Side-chain replacements in a nanobody designed against an OmpA family protein

The target is an OmpA family protein from Alteromonadales, possibly a single domain of it.

Target sequence: MNHLTETSSVLNFYPQAQAKVVGHTDSTGSALYNQNLSEHRAQAVVNKLIELGATPTQLEWKGEGESQPVADNNTAEGRAKNRRVEITIPSFQHQE

Starting nanobody, numbered sequentially rather than by an antibody scheme: EVQLVESGGGLVQAGGSLRLSCVASGITLKKRLNAWYRQPPGNERDWVATILGDHTTYADSVKGRFTVSRDNAKNTLYLQMNSLEPEDTATYYCWDNKDKIWGQGTLVTVSS

Backbone model:
Amino acid sequence: MNHLTETSSVLNFYPQAQAKVVGHTDSTGSALYNQNLSEHRAQAVVNKLIELGATPTQLEWKGEGESQPVADNNTAEGRAKNRRVEITIPSFQHQE
Amino acid sequence: EVQLVESGGGLVQAGGSLRLSCVASGITLKKRLNAWYRQPPGNERDWVATILGDHTTYADSVKGRFTVSRDNAKNTLYLQMNSLEPEDTATYYCWDNKDKIWGQGTLVTVSS
């Protein structure tokens, strides 16, 4: 069962839904390097979602570089958690 | 002002080829997520092809016949359409993800 396949299916079932794909890094390396890396990570996920059937108009993407940690960058475990891509589908409104 | 302007549409016989162009102004297309869509007469707008980075993706109905590309020096997105069929008849639109901008469209008519 592929999480990205499920995401693409949800987007197709709810045409007004939007998915936001955000890439992140740990704090190792320069901010510029990490910005580019986070963008590349987000792009790879977007490309995969489109291959799995997601409609490009329902997708947004960005990289946040190292600026949005979720764990301690001073530990190897925390850095691994920060190296991530987050996919969210914010609440959408069904319009009559 | 930000604009996308399509051109290259027209009437073509089945089996023929066309190349559509989409010239951008006010934005730079390099590295953006751009797409071609088409709207057959009386139907909804359907996805055709996408380019993001060096990666291209195609709808099953056009795979092997259509090729999307981007010329960064000319700030232009292209759609090469080969082996055209009557069901390819539609208004073709280019689209930019970042600014959510559509072009005005260019009509392609494929006769049998």

All structures and effects described here are computed, and none comes from experiment.

The first candidate, L33F with N97L, seems to diminish predicted affinity greatly relative to the starting design. Binder Leu33 in CDR1 lies at the edge of contact with target Val46, Ile50 and Trp61, and Asn97 in CDR3 hydrogen-bonds to the backbone of target Leu59. A leucine side chain cannot make that bond, and phenylalanine needs more room, but the candidate cannot be placed reliably and the cause remains open.

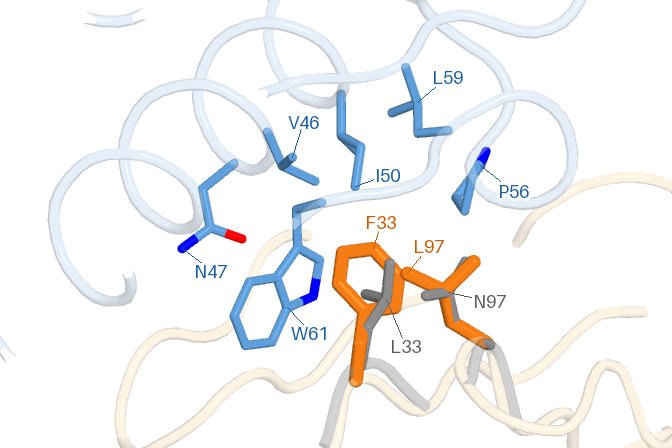
L33F and N97L near target Ile50, Leu59 and Trp61, with old side chains in gray, new ones in orange and target residues in blue. Each close-up shows one of several predicted models, with close polar atoms joined by dashes; the text goes by what most predictions agree on, which may be fewer bonds.

With T57A, the binder is predicted to fall far short of the running best, still the starting design. Binder Thr57 in CDR2 rests against target Ile50 and Glu51. Alanine offers less surface and no hydroxyl, which may matter in this setting, although no dependable model of the complex emerges to show it.

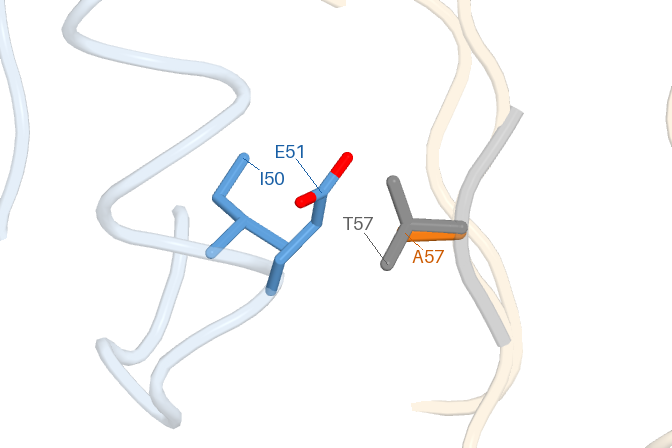
T57A beside target Ile50 and Glu51.

The complex bearing H55F and N97H is likely tighter than with the running best. In CDR2, binder His55 touches target Asn47 and hydrogen-bonds to Glu51, whereas Phe55 gives up that bond and lies along the target helix across His40, Gln43, Ala44 and Asn47. Binder His97 keeps the bond to the Leu59 backbone, adds one to the Pro56 backbone and meets Trp61. Binder Asp54 also gains a hydrogen bond to target His40. Broader coverage by the rings plausibly helps, though their contributions cannot be separated. Both replacements are carried forward.

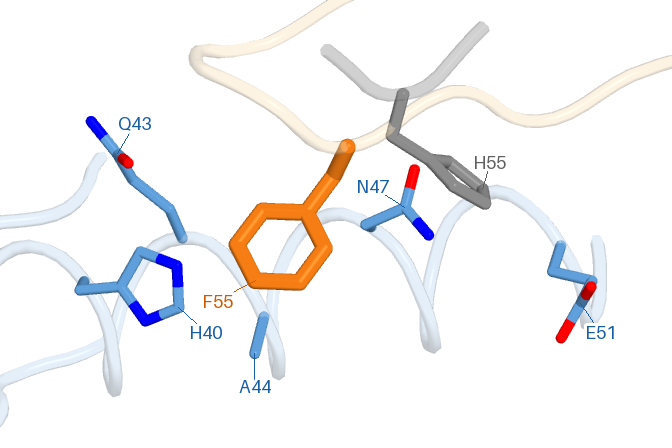
H55F with target His40, Gln43, Ala44, Asn47 and Glu51.

L52I seems to enhance affinity in the model. Binder Leu52 in CDR2 sits against target Gln43, Val46 and Trp61. Ile52 keeps these partners and reaches Asn47, and the backbone of binder Thr56 gains a hydrogen bond to that same asparagine. Branching closer to the backbone may seat the loop better against the helix. This candidate becomes the running best.

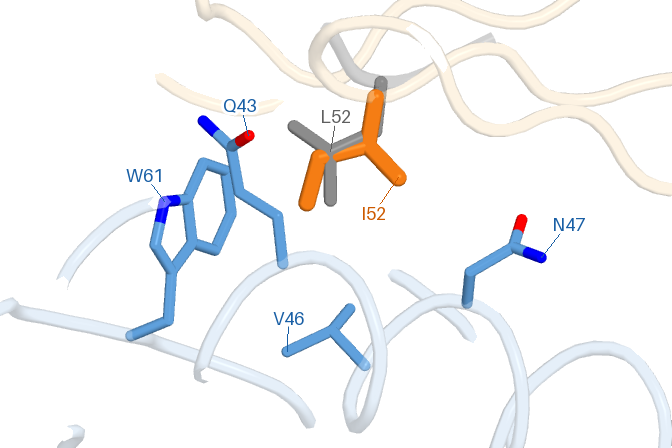
L52I among target Gln43, Val46, Asn47 and Trp61.

Given T50P and I52A, the binder is expected to underperform the running best by a wide margin. Binder Pro50 in CDR2 retains threonine's contact with target Ile50 and adds Pro56, but Ala52 reaches only Trp61. The hydrogen bonds from binder Asp54 and Thr56 disappear, as does the salt bridge between binder Lys100 and target Glu60. Lost bulk at 52, a backbone constrained by proline, or both could be responsible.

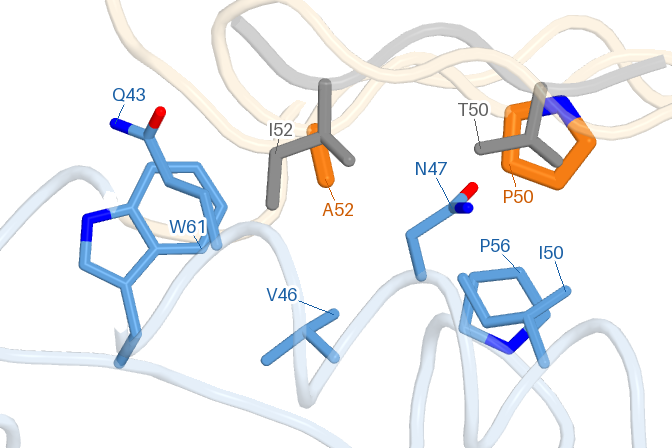
I52A and T50P with target Gln43, Val46, Asn47, Ile50, Pro56 and Trp61.

A candidate carrying D54E and H97Y likely forms a much looser complex than the running best. Binder Glu54 in CDR2 preserves the hydrogen bond to target His40 and also leans against it. Tyr97 lies against target Pro56 and Thr57, without histidine's backbone hydrogen bonds or its Trp61 contact, and binder Trp47 and Thr50 lose touch with target Ile50. The contacts point toward the tyrosine, but this pairing does not isolate it.

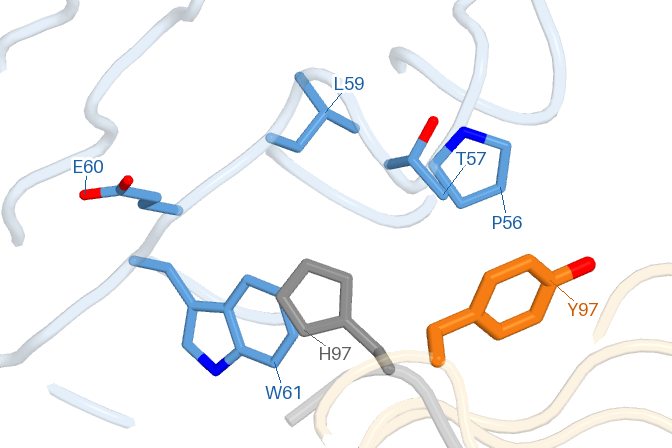
H97Y near target Pro56, Thr57, Leu59, Glu60 and Trp61.

G53D with D54A seems to lower predicted affinity sharply. Moving the carboxylate one place along CDR2 leaves binder Asp53 only brushing target His40 and Gln43, while Ala54 has no lasting partner. The bond from position 54 to His40 is gone, and binder Thr57 replaces the Thr56 backbone in bonding to target Asn47. The acid appears to need precise placement, although the loss of glycine's flexibility may also count.

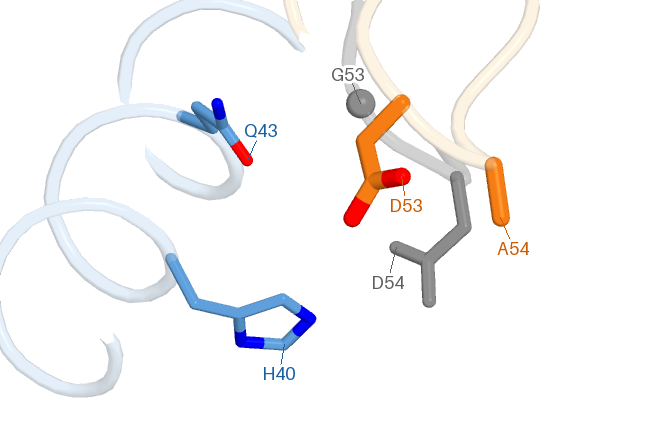
G53D and D54A beside target His40 and Gln43.

With I52V, the binder is predicted to perform like the running best. Binder Val52 no longer reaches target Val46 but holds Gln43, Asn47 and Trp61. A slightly smaller branched hydrocarbon apparently suffices here. Ile52 is retained.

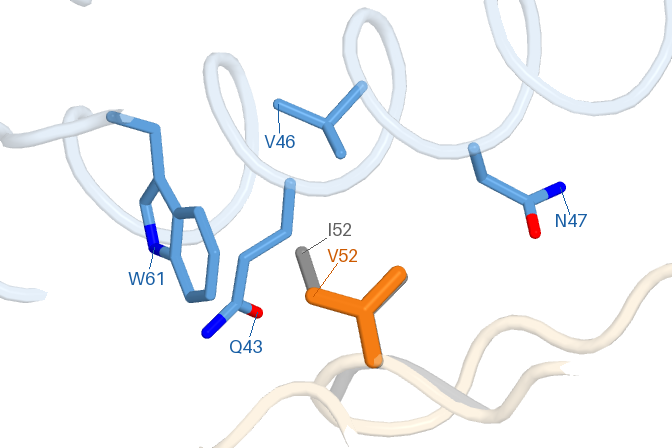
I52V among target Gln43, Val46, Asn47 and Trp61.

The complex bearing T50S and T57A is likely tighter than with the running best. Both binder threonines rest against target Ile50. Ser50 merely grazes that residue, and Ala57 only skims it along with Asn47 and Glu51, while binder Leu33 now settles against Ile50. The smaller side chains may allow a closer approach, but the contacts explain the gain only weakly. T57A alone fares very poorly in the starting design, so its effect appears to depend on Ser50 or the intervening replacements. Both are carried forward.

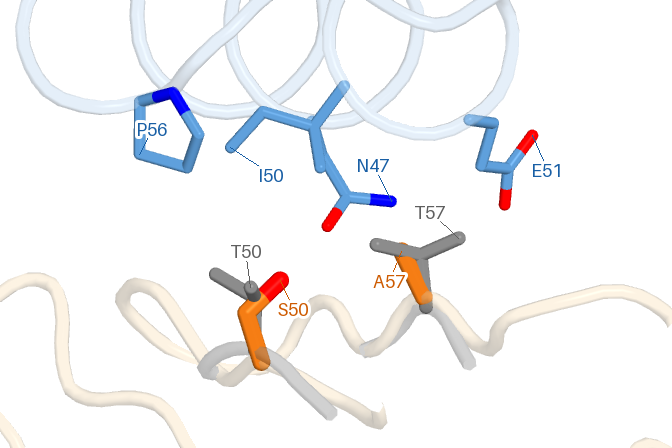
T57A and T50S with target Asn47, Ile50, Glu51 and Pro56.

G53I with F55L seems to diminish modelled affinity greatly. Binder Ile53 makes firmer contact with target Gln43 than glycine does, but Leu55 covers only Ala44 and Asn47, leaving His40 and Gln43. Binder Asp54 loses its bond to His40, and Leu33 leaves target Ile50. Leucine may be unable to span the helix as the ring does, or isoleucine may distort the loop.

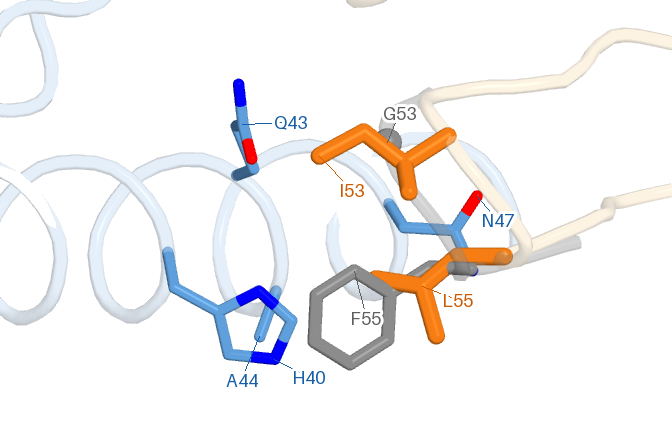
F55L and G53I with target His40, Gln43, Ala44 and Asn47.

Carrying I52S and G53D, the binder is computed to underperform the running best substantially. Its placement is too uncertain for new contacts to be read. Serine withdraws the nonpolar bulk that binder Ile52 presents to target Val46 and Trp61, and aspartate adds a charge beside binder Asp54, so either could contribute.

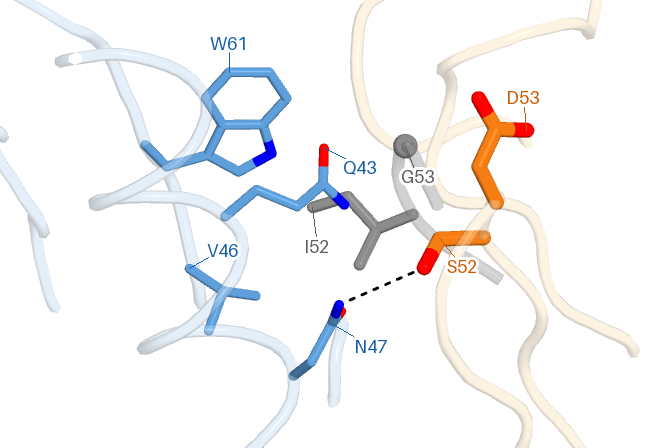
I52S and G53D near target Gln43, Val46, Asn47 and Trp61.

With I52F and A57L, the complex is likely far looser than with the running best. Both replacements enlarge CDR2 side chains facing the target helix, position 52 near Val46 and Trp61 and position 57 near Ile50 and Glu51. Crowding is a reasonable inference, but no trustworthy arrangement of the chains is available to confirm it.

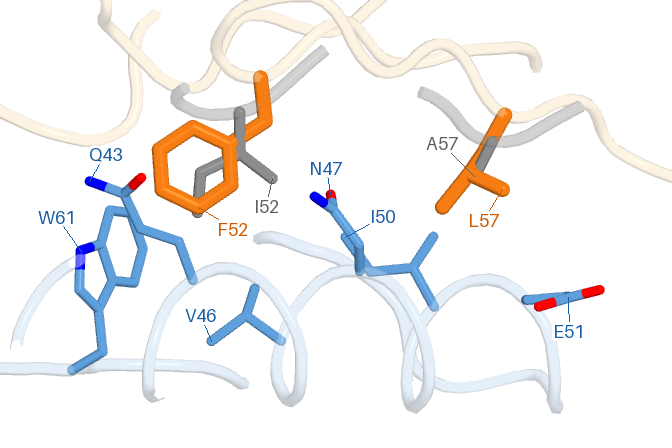
I52F and A57L with target Gln43, Val46, Asn47, Ile50, Glu51 and Trp61.

W95V seems to cause a large drop in predicted affinity. Binder Trp95 in CDR3 covers target Pro56 and Thr57, whereas Val95 makes no persistent contact. Binder His97 shifts toward Pro56, losing the Leu59 backbone bond and Trp61, and the salt bridge from Lys100 to target Glu60 breaks. The broad indole probably both covers the proline and holds the rest of CDR3 in position.

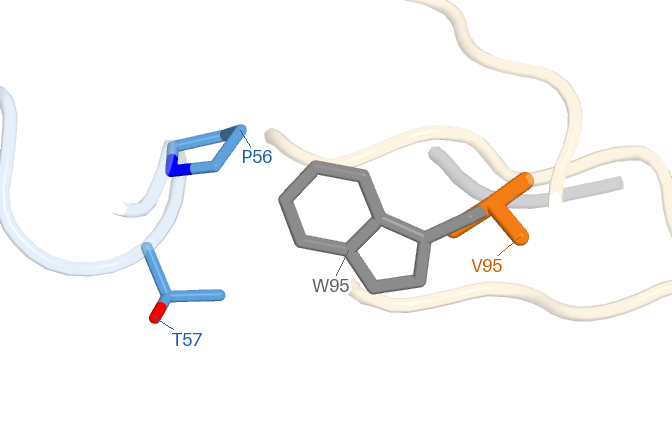
W95V beside target Pro56 and Thr57.

With I52H, the binder is expected to trail the running best by a long way. Binder His52 keeps target Gln43, Asn47 and Trp61, gives up Val46 and gains a hydrogen bond to Asn47. However, binder Phe55 moves off His40 and Gln43 toward Glu51, and Asp54 loses its bond to His40. Since valine also gives up Val46 without penalty, the likelier cause is that the flat, polar ring displaces the neighboring loop.

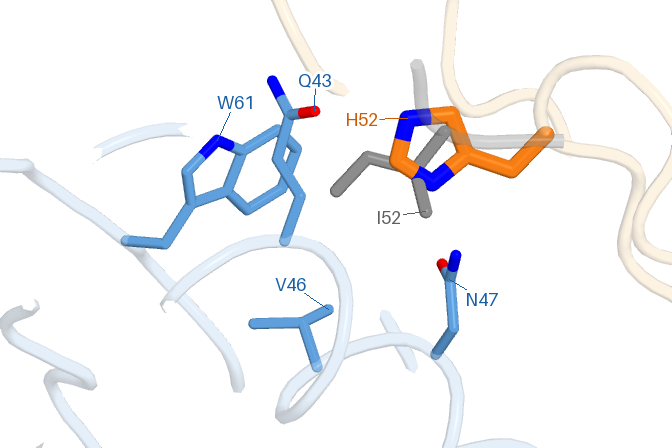
I52H among target Gln43, Val46, Asn47 and Trp61.

The complex bearing L33V and F55W is likely much looser than with the running best. Valine shortens the binder side chain that reaches target Ile50 and Trp61, and tryptophan enlarges the ring lying between target His40 and Asn47. The binding geometry is unresolved, so neither a gap at 33 nor crowding at 55 can be established.

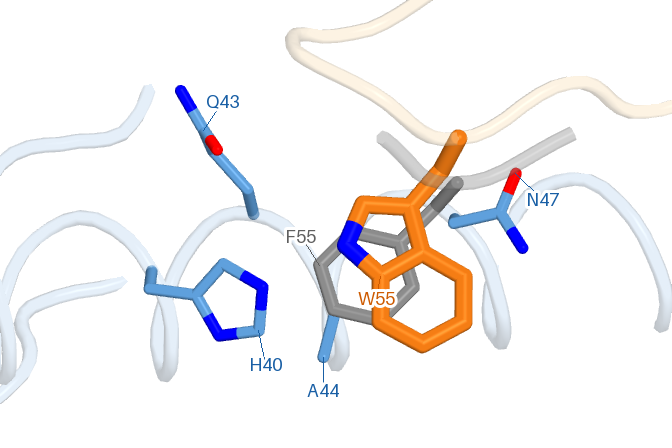
F55W with target His40, Gln43, Ala44 and Asn47.

I52L with F55H, which restores two starting residues, seems to diminish predicted affinity markedly. Binder Leu52 misses target Val46, and His55 touches only Asn47, without its original bond to Glu51. The hydrogen bonds from binder Asp54 to His40 and from the Thr56 backbone to Asn47 are both lost. CDR2 appears to lie less fully along the helix with this pair.

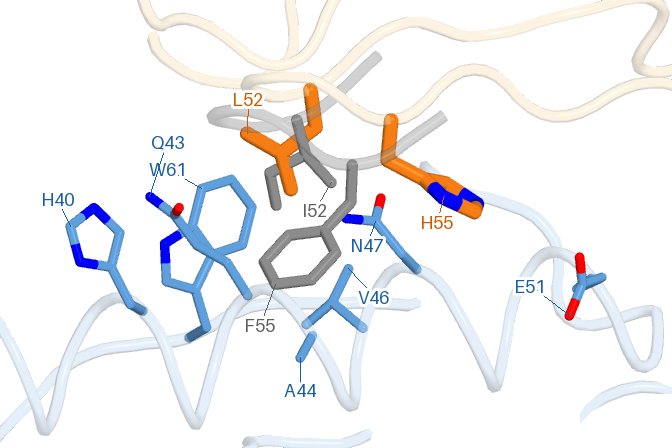
I52L and F55H with target His40, Gln43, Ala44, Val46, Asn47, Glu51 and Trp61.

Assessed alone, H97Y yields a binder predicted to underperform the running best severely. Binder Tyr97 abandons the target Leu59 backbone and Trp61 for Pro56 and Thr57, which binder Trp95 no longer touches. The Lys100 salt bridge to target Glu60 also disappears. Tyrosine seems too large for the site histidine occupies and takes over the tryptophan's patch instead, which could also account for the earlier result with D54E.

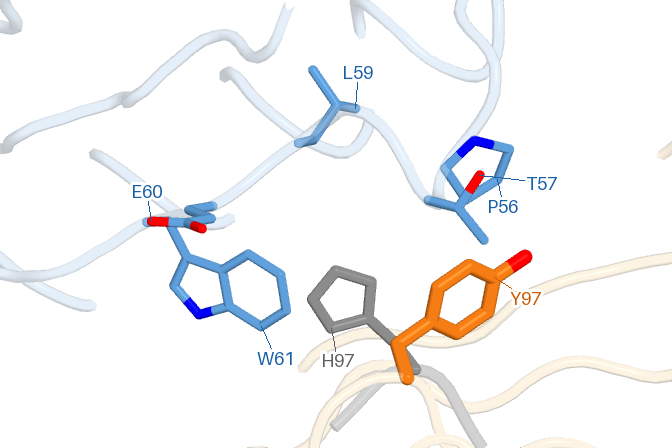
H97Y with target Pro56, Thr57, Leu59, Glu60 and Trp61.

The complex bearing I52L and G53S is likely no different from the running best. Binder Leu52 keeps target Gln43, Val46 and Trp61 but loses Asn47, while Ser53 hydrogen-bonds to Gln43, which glycine scarcely reaches. The new bond may offset the lost contact, though the two effects are not separated. Neither replacement is kept.

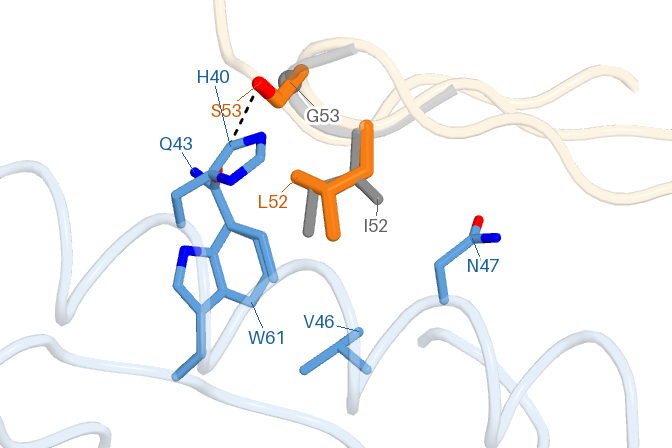
I52L and G53S with target His40, Gln43, Val46, Asn47 and Trp61.

The best design overall carries T50S, L52I, H55F, T57A and N97H. It has a confidently modelled interface and is predicted to bind far better than the starting nanobody.

Final sequence: EVQLVESGGGLVQAGGSLRLSCVASGITLKKRLNAWYRQPPGNERDWVASIIGDFTAYADSVKGRFTVSRDNAKNTLYLQMNSLEPEDTATYYCWDHKDKIWGQGTLVTVSS

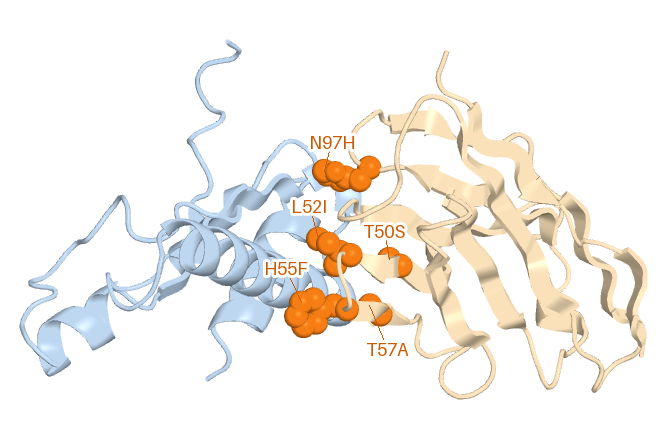
The final complex, with the target in pale blue, the binder in pale orange and side chains that differ from the start as orange spheres.

The predictions favor a binder that lays CDR2 along the target helix from His40 to Ile50. Binder position 52 suits a medium, branched hydrocarbon against Gln43, Val46, Asn47 and Trp61, with isoleucine or valine preferred. Phenylalanine at 55 spans His40 to Asn47, supported by hydrogen bonds from Asp54 to His40 and from the Thr56 backbone to Asn47. Binder Leu33 and framework Trp47 cover target Ile50, and small residues at binder positions 50 and 57 are favored as a pair in this setting. In CDR3, the predictions favor tryptophan at 95 over target Pro56 and Thr57, a compact hydrogen-bonding ring at 97 for the Leu59 backbone and Trp61, and a positive charge at 100 opposite Glu60.

The clearest replacements to avoid, each tested alone, are histidine at 52, valine at 95 and tyrosine at 97. Very small or bulky residues at 52, aspartate or isoleucine at 53, and departures from Leu33 or Phe55 also fare poorly, though only in combinations. Across these candidates, a new contact is not predicted to pay off when it comes at the expense of the His40 hydrogen bond or the Glu60 salt bridge.